User: What surface does this nanobody cover on its target, bacterial DNA polymerase subunit beta?

Target: MNRHAIEKLLAAHRAELGALGVRALSVFGSVARNEAGPQSDVDLLVEFEGTADFDRYMDLKFYLEDLLGRRVDLVTRGALRPRLQQIVEREAVRVA

Starting nanobody: EVQLVESGGGLVQAGGSLRLSCVASGIIIEDNLMAWYRQPPGNERDWVATINSGTTFYADSVKGRFTVSRDNAKNTLYLQMNSLEPEDTATYYCWDVWNDIWGQGTLVTVSS

Backbone model:
């Protein structure tokens, strides 16, 4: 699985991501490192316009899982624990 | 050897219809995340449609006119294009997203 392919596809869907409240979307983890296998989950960091709520979070998660055909581990920046924050800072790549 | 080969392009009058095919060999595309892109003359490739399993997504410019589908028995992705406009003139490409494999493209010319 190629990071550039996910970047290109998510860029193509930017209008719908915006309609779902996304200000920024970044990939981290195995996809960001170009180490993802065919069955890998997709780790995504999201920043919402304004205040995120559970419904908005779940709508985006379902949209991304329907789009990507993979389980999406969707994380908001405010929910990053210190260890995960270090990983994100080191390897996250903005995709939308 | 993995290949995607597009066909079905050609010259059509505005308002007409075409069906493009993308035949996969060396890989099974059933349930794969697939997309159609197009490259108008002198421009960059633009997204047209995405299909993942049975879920479909379309660019606003083609919604209601284009339909993406696949025939798993034939290992083939389709793009049905109706109500064609001159602005639809482009080389159309299919893409297997996760495998990052592109076809070579098929030219569609829509004359007014």
């Amino acid at each position: 699985m190629n990071r550039h392919a996910i970047e290109k596809l998510l860029a193509a869907h930017r209008a719908e991501l915006g309609a779902l409240g996304v200000r920024a979307l970044s990939v981290f983890g195995s996809v960001a490192r170009n180490e993802a296998g065919p069955q890998s989950d997709v780790d995504l960091l999201v920043e919402f316009e304004g205040t995120a709520d559970f419904d908005r979070y779940m709508d985006l998660k379902f949209y991304l899982e329907d789009l990507l055909g993979r389980r999406v581990d969707l994380v908001t920046r405010g929910a990053l624990r210190p260890r995960l924050q270090q990983i994100v800072e080191r390897e996250a790549v903005r995709v939308a | 050897e993995v290949q995607l080969v597009e066909s079905g392009g050609g010259l059509v009058q505005a308002g007409g219809s075409l069906r493009l095919s993308c035949v996969a060999s060396g890989i099974i595309i059933e349930d794969n995340l697939m997309a159609w892109y197009r490259q108008p003359p002198g421009n960059e490739r633009d997204w047209v449609a995405t299909i993942n399993s049975g879920t479909t997504f379309y660019a606003d410019s083609v919604k209601g006119r284009f339909t993406v589908s696949r025939d798993n028995a034939k290992n083939t992705l389709y793009l049905q294009m109706n109500s064609l406009e001159p602005e639809d003139t482009a080389t159309y490409y299919c893409w297997d997203v996760w495998n990052d494999i592109w076809g070579q493209g098929t030219l569609v010319t829509v004359s007014s």

Model: It covers a mostly helical patch formed by the target's N-terminal stretch, through His13, and its segment from Tyr63 to Arg70. There, hydrophobic Leu9, Leu67 and Leu68 lie among polar residues such as Asn2, Lys8 and Asp66. Numbering is sequential along each chain, with no antibody scheme. All structures and binding effects here are computed, not measured.

User: After the binder swap Trp98→Asn, does binding go down?

Model: Yes, predicted binding falls sharply. In CDR3, Trp98 lies against target Met1, Ile6, Val42, Leu68 and Arg70 and hydrogen-bonds to the Leu68 backbone. The mutant has no reliable pose, suggesting that the otherwise unchanged binder depends on that large ring.

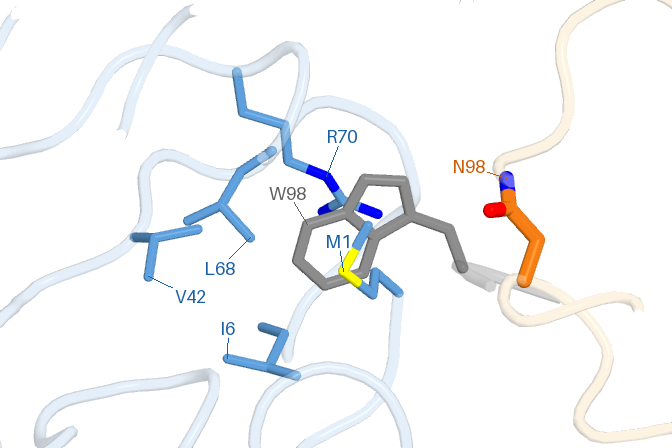
Trp98→Asn, with the old side chain gray, the new one orange, and target Met1, Ile6, Val42, Leu68 and Arg70 blue. In every panel, a dashed line is a polar contact in that particular model; the discussion ignores those that don't recur across predictions.

User: How would Leu33→Val/Trp98→Asn change the interaction?

Model: It is predicted to strengthen it, making this the running best. In CDR1, Val33 keeps leucine's contact with target Leu68 and trades Leu9 for Met1. Asn98 only grazes the target, while binder Val97 gains target Met1 and loses Ala5. Since Asn98 alone fares badly, valine makes the difference, perhaps by letting the loops settle differently.

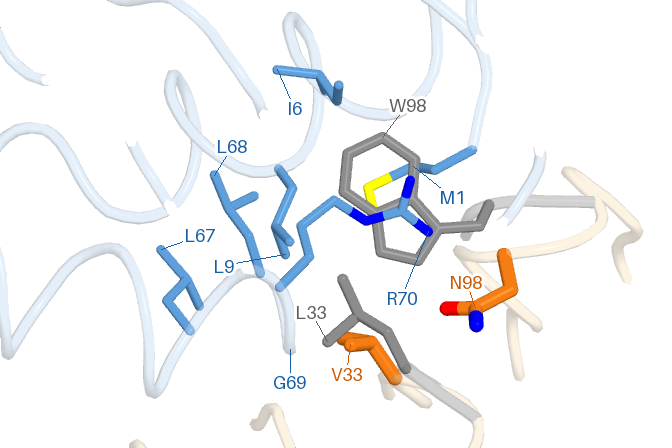
Leu33→Val/Trp98→Asn beside target Met1, Leu9, Leu68 and Arg70.

User: Tell me whether Val33→Ser/Asp100→Thr binds better or worse than the running best.

Model: Far worse, by prediction, with no dependable pose. Val33 touches target Met1 and Leu68, while Asp100 in CDR3 hydrogen-bonds to target Asn2 and touches Ala5. Disturbing either site could be responsible.

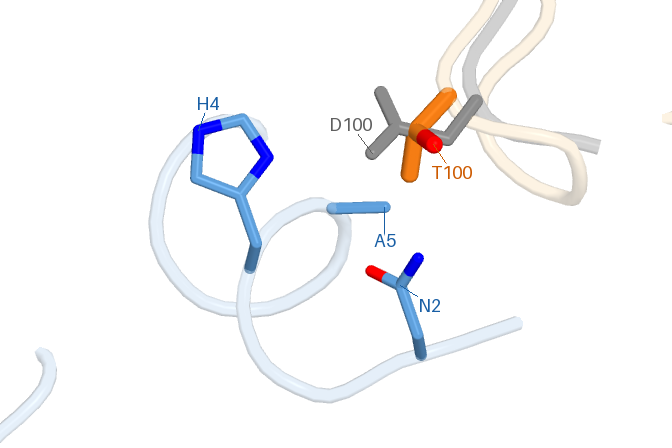
Asp100→Thr laid onto the earlier pose, near target Asn2, His4 and Ala5.

User: Does Asn52→Ser favour binding or disfavour it?

Model: It favours it in the model, and Ser52 joins the running best. Asparagine at this CDR2 position hydrogen-bonds to the backbone of target Asp66. Serine keeps that bond, adds one to the Leu67 backbone and rests against Leu67, probably because a shorter side chain allows a closer approach. Binder Asp100 also gains packing against target Asn2.

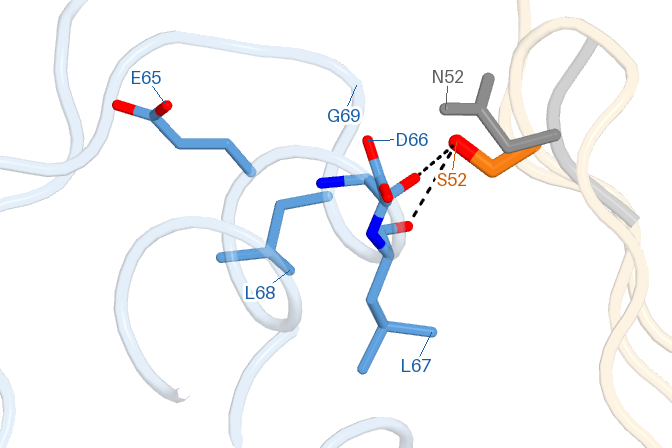
Asn52→Ser beside target Asp66, Leu67 and Leu68.

User: Does Trp95→Tyr improve recognition of the target?

Model: No, predicted recognition worsens greatly. Trp95 in CDR3 spans target Ala5, Lys8 and Leu9, whereas tyrosine reaches only Lys8. A single ring seems too small to cover this helix face.

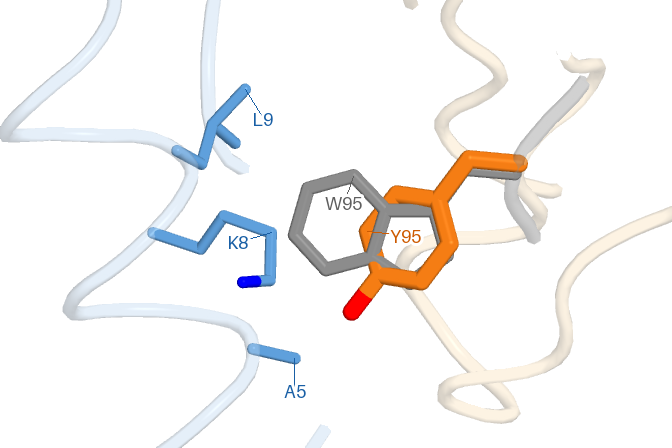
Trp95→Tyr with target Ala5, Lys8 and Leu9.

User: Compared with the running best, does the Ser52→Asn/Phe57→Lys mutant have improved binding?

Model: No, computed binding declines steeply, and no convincing pose emerges. The mutant undoes the serine gain and removes a CDR2 ring that lies against target His13, Tyr63, Asp66 and Leu67. Flexible, charged lysine may replace that ring poorly, though its share of the loss is unclear.

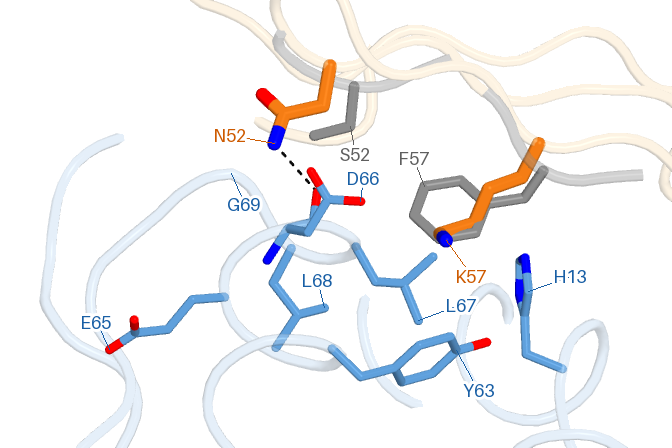
Ser52→Asn/Phe57→Lys near target His13, Tyr63, Asp66 and Leu67.

User: After Val33→Leu/Asn99→Asp, does binding go down?

Model: Yes, it is expected to drop a long way. Leu33 keeps target Leu68 and exchanges Met1 for Leu9 and Leu67, while CDR3 position 99 makes no lasting contact in either form. These contacts don't explain the drop, although the earlier mutant pairing Leu33 with Asn98 also fares badly.

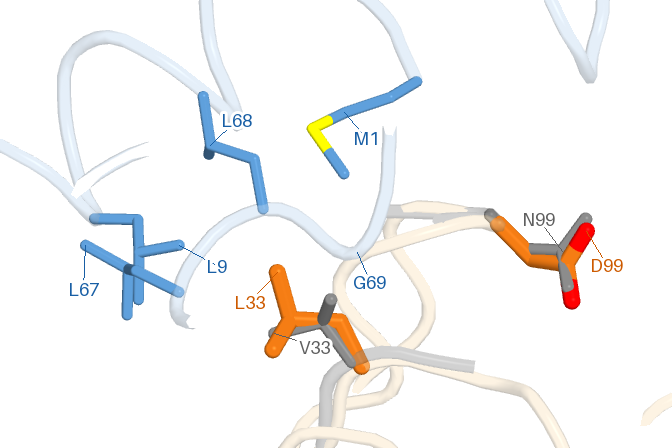
Val33→Leu/Asn99→Asp with target Met1, Leu9, Leu67 and Leu68.

User: How would Thr50→Ser/Ser52→Tyr change the interaction?

Model: It would weaken it severely, according to the prediction. In CDR2, Thr50 hydrogen-bonds to and rests against target His13, and Ser52 bonds to the target backbone. The mutant's placement is uncertain, so crowding by tyrosine and the loss of threonine's methyl group are only possible causes.

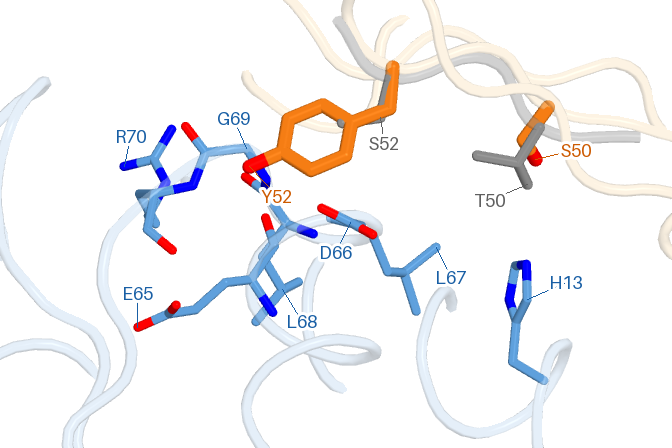
Thr50→Ser/Ser52→Tyr laid onto the earlier pose, near target His13, Asp66 and Leu67.

User: Does Asp100→Tyr leave binding better or worse than the running best?

Model: Worse, as modelled. Tyrosine still touches target Ala5, but its hydrogen bond and remaining packing move from Asn2 to His4. The new partner apparently doesn't make up for the old one.

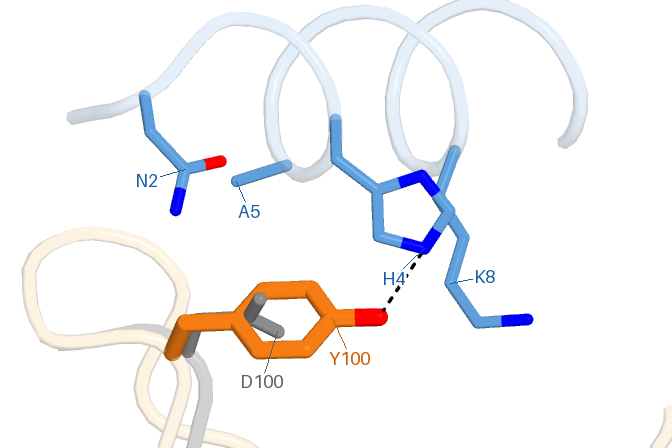
Asp100→Tyr beside target Asn2, His4, Ala5 and Lys8.

User: Does Asp100→Thr alone favour binding or disfavour it?

Model: It strongly disfavours predicted binding. Threonine retains a hydrogen bond to target Asn2 but loses aspartate's packing against Asn2 and Ala5. The bond alone seems insufficient, and aspartate's shape or charge may matter too.

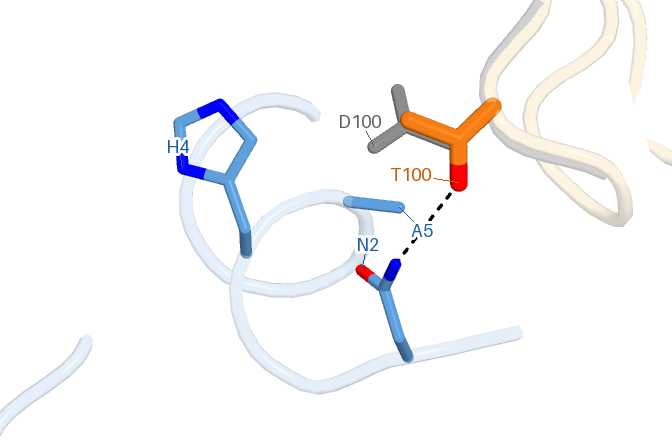
Asp100→Thr with target Asn2, His4 and Ala5.

User: Does Thr50→Val/Trp95→Tyr confer improved recognition?

Model: No, modelled recognition is much poorer, without a trustworthy pose. Valine lacks the hydroxyl that Thr50 offers target His13, and Tyr95 is already costly alone, where it loses target Ala5 and Leu9. Valine's own effect can't be separated out.

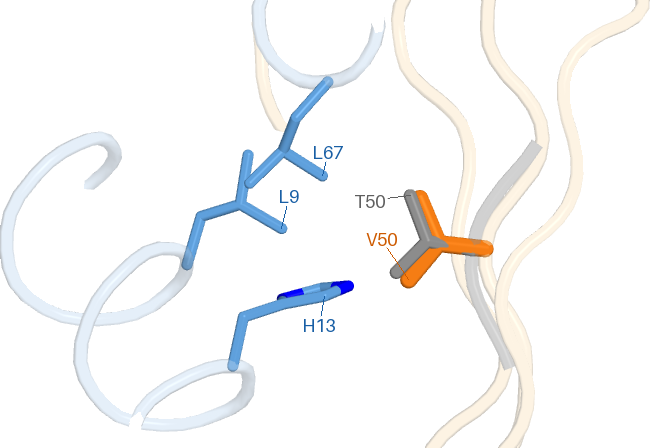
Thr50→Val laid onto the earlier pose, near target Leu9, His13 and Leu67.

User: Against the running best, does Ser53→His/Phe57→Gln improve binding?

Model: No, predicted binding declines. In CDR2, His53 loses serine's faint touch on target Gly69. Gln57 hydrogen-bonds to target His13 and Tyr63 but gives up the ring's packing against Asp66 and Leu67. Binder Ser52, Thr55 and the Gly54 backbone gain bonds to target Asp66, while Ser52 loses its bond to target Leu67. Extra polar contacts may not repay lost aromatic packing, though neither swap is isolated.

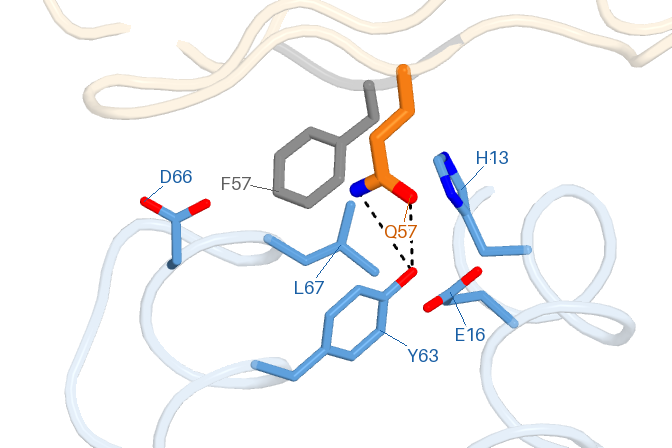
Phe57→Gln among target His13, Tyr63, Asp66 and Leu67.

User: With Thr50→Tyr, does binding go down?

Model: Yes, computed binding plunges, and the binder has no well-defined placement. Threonine both touches and hydrogen-bonds to target His13. Tyrosine carries its hydroxyl much farther out, on a ring that probably doesn't fit.

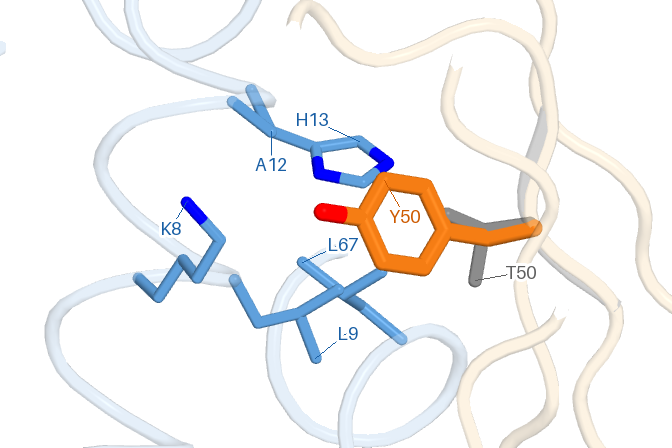
Thr50→Tyr laid onto the earlier pose, near target Leu9, Ala12 and His13.

User: How would Ser52→Tyr alone change the interaction?

Model: It is expected to weaken it drastically, leaving no credible pose. Serine sits against the backbone of target Asp66 and Leu67. Since it also outperforms asparagine, space here is probably tight.

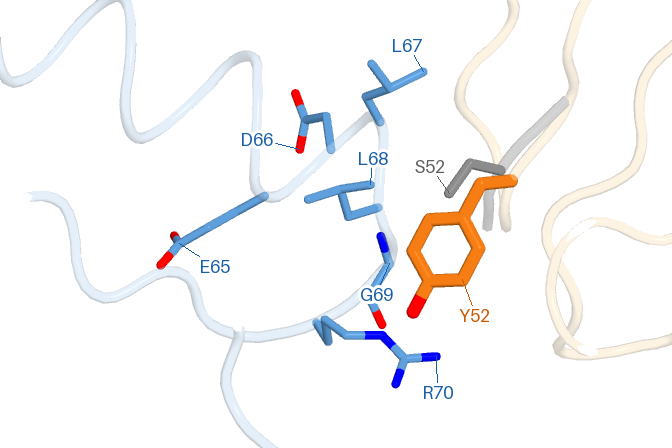
Ser52→Tyr laid onto the earlier pose, beside target Glu65 through Arg70.

User: Tell me whether Val33→Ser/Phe57→Trp leaves binding better or worse.

Model: Neither; predicted binding looks about equal, so the running best stands. Trp57 covers the same target residues as phenylalanine. Ser33 trades packing against target Met1 and Leu68 for a hydrogen bond to the Leu67 backbone. Binder Thr55 gains a bond to target Asp66, Ser52 lets go of target Leu67, and Asn98 replaces Val97 against target Met1. Gains and losses may cancel.

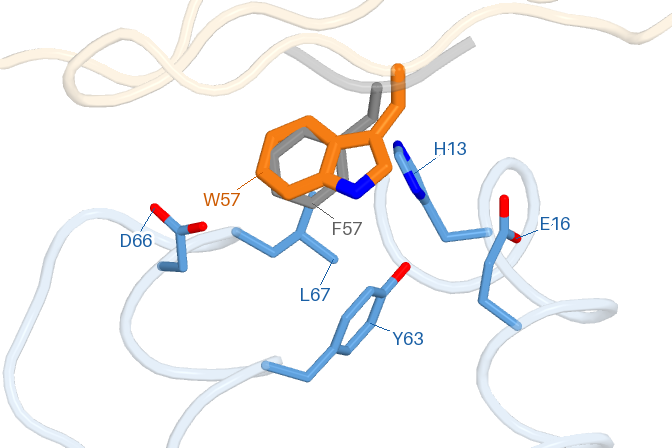
Phe57→Trp with target His13, Tyr63, Asp66 and Leu67.

User: Does Gly54→Arg/Phe57→Trp favour binding or disfavour it?

Model: It favours predicted binding, and both swaps enter the running best. Arg54 in CDR2 just brushes target Asp66, where glycine has no stable contact, and Trp57 keeps phenylalanine's partners. Binder Ser52 gives up its bonds to the target backbone and, along with Thr55, hydrogen-bonds to the target's Asp66 side chain, while Val33 loses target Met1. The rearrangement around Asp66 may explain the gain, but neither swap can take sole credit.

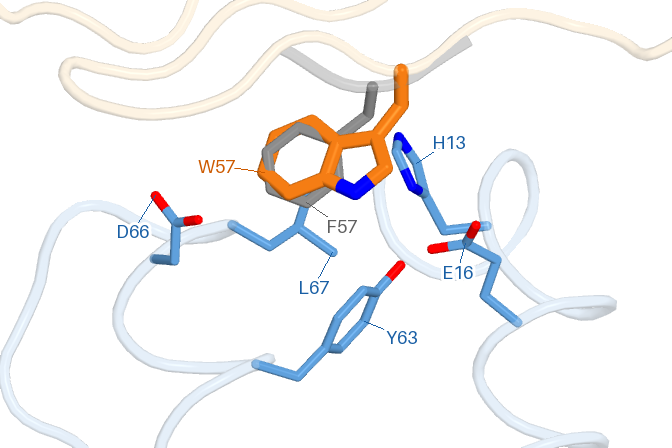
Phe57→Trp beside target His13, Glu16, Tyr63, Asp66 and Leu67.

User: Does Thr55→Gln/Asp100→Arg improve recognition?

Model: No, computed recognition is far worse, and the pose is unresolved. Thr55 in CDR2 bonds to target Asp66, and Asp100 to target Asn2. Longer side chains, one with reversed charge, could disrupt either link.

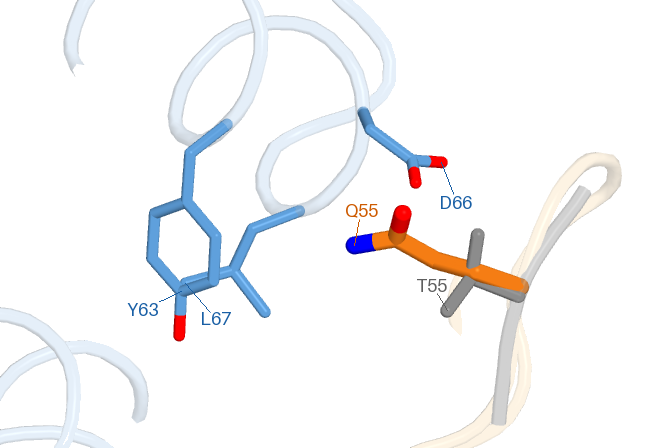
Thr55→Gln laid onto the earlier pose, near target Tyr63, Asp66 and Leu67.

User: Compared with the running best, does the Asp100→Leu mutant bind better?

Model: No, modelled binding declines. Leucine still touches target Asn2, but its nonpolar side chain cannot keep the hydrogen bond, and it loses Ala5. Farther away, binder Val33 loses target Leu68 and binder Trp95 loses target Leu9, suggesting that aspartate helps seat the wider interface.

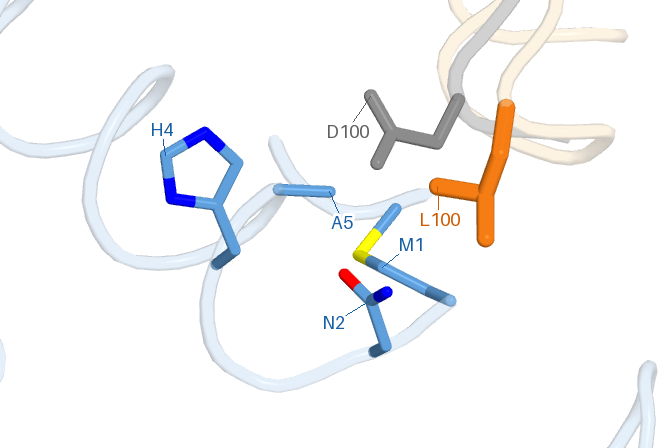
Asp100→Leu with target Met1, Asn2, His4 and Ala5.

User: Which design is best overall, and what does this target want from a binder?

Model: The best carries Leu33→Val/Asn52→Ser/Gly54→Arg/Phe57→Trp/Trp98→Asn. It is predicted to bind far better than the start, with a confidently modelled interface.

Final nanobody: EVQLVESGGGLVQAGGSLRLSCVASGIIIEDNVMAWYRQPPGNERDWVATISSRTTWYADSVKGRFTVSRDNAKNTLYLQMNSLEPEDTATYYCWDVNNDIWGQGTLVTVSS

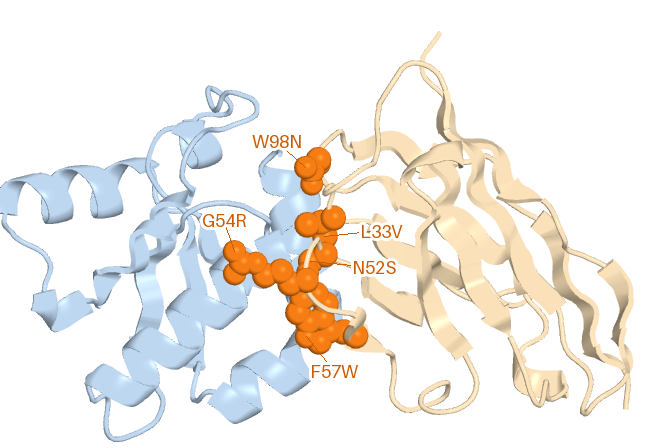
The whole final complex, with the target pale blue, the binder pale orange and side chains that differ from the start as orange spheres.

The predictions favour broad aromatic side chains over the helices: binder Trp95 across target Ala5, Lys8 and Leu9, and Trp or Phe at 57 against target His13, Tyr63, Asp66 and Leu67. Framework Tyr37, Trp47 and Trp102, never varied here, add cover over target Lys8, Ala12 and His13. Compact Val33 meets target Leu68, and Val97 meets target Met1 and Leu9.

Around these, the predictions favour short polar side chains: Thr50 for target His13, Ser52 and Thr55 for target Asp66, and Asp100 for target Asn2.

They disfavour tyrosine's bulk at binder positions 50 and 52, a smaller ring at 95, every replacement tried for Asp100, and Leu33 paired with Asn98. Losing the ring at 57 also looks costly, though that evidence comes only from paired swaps.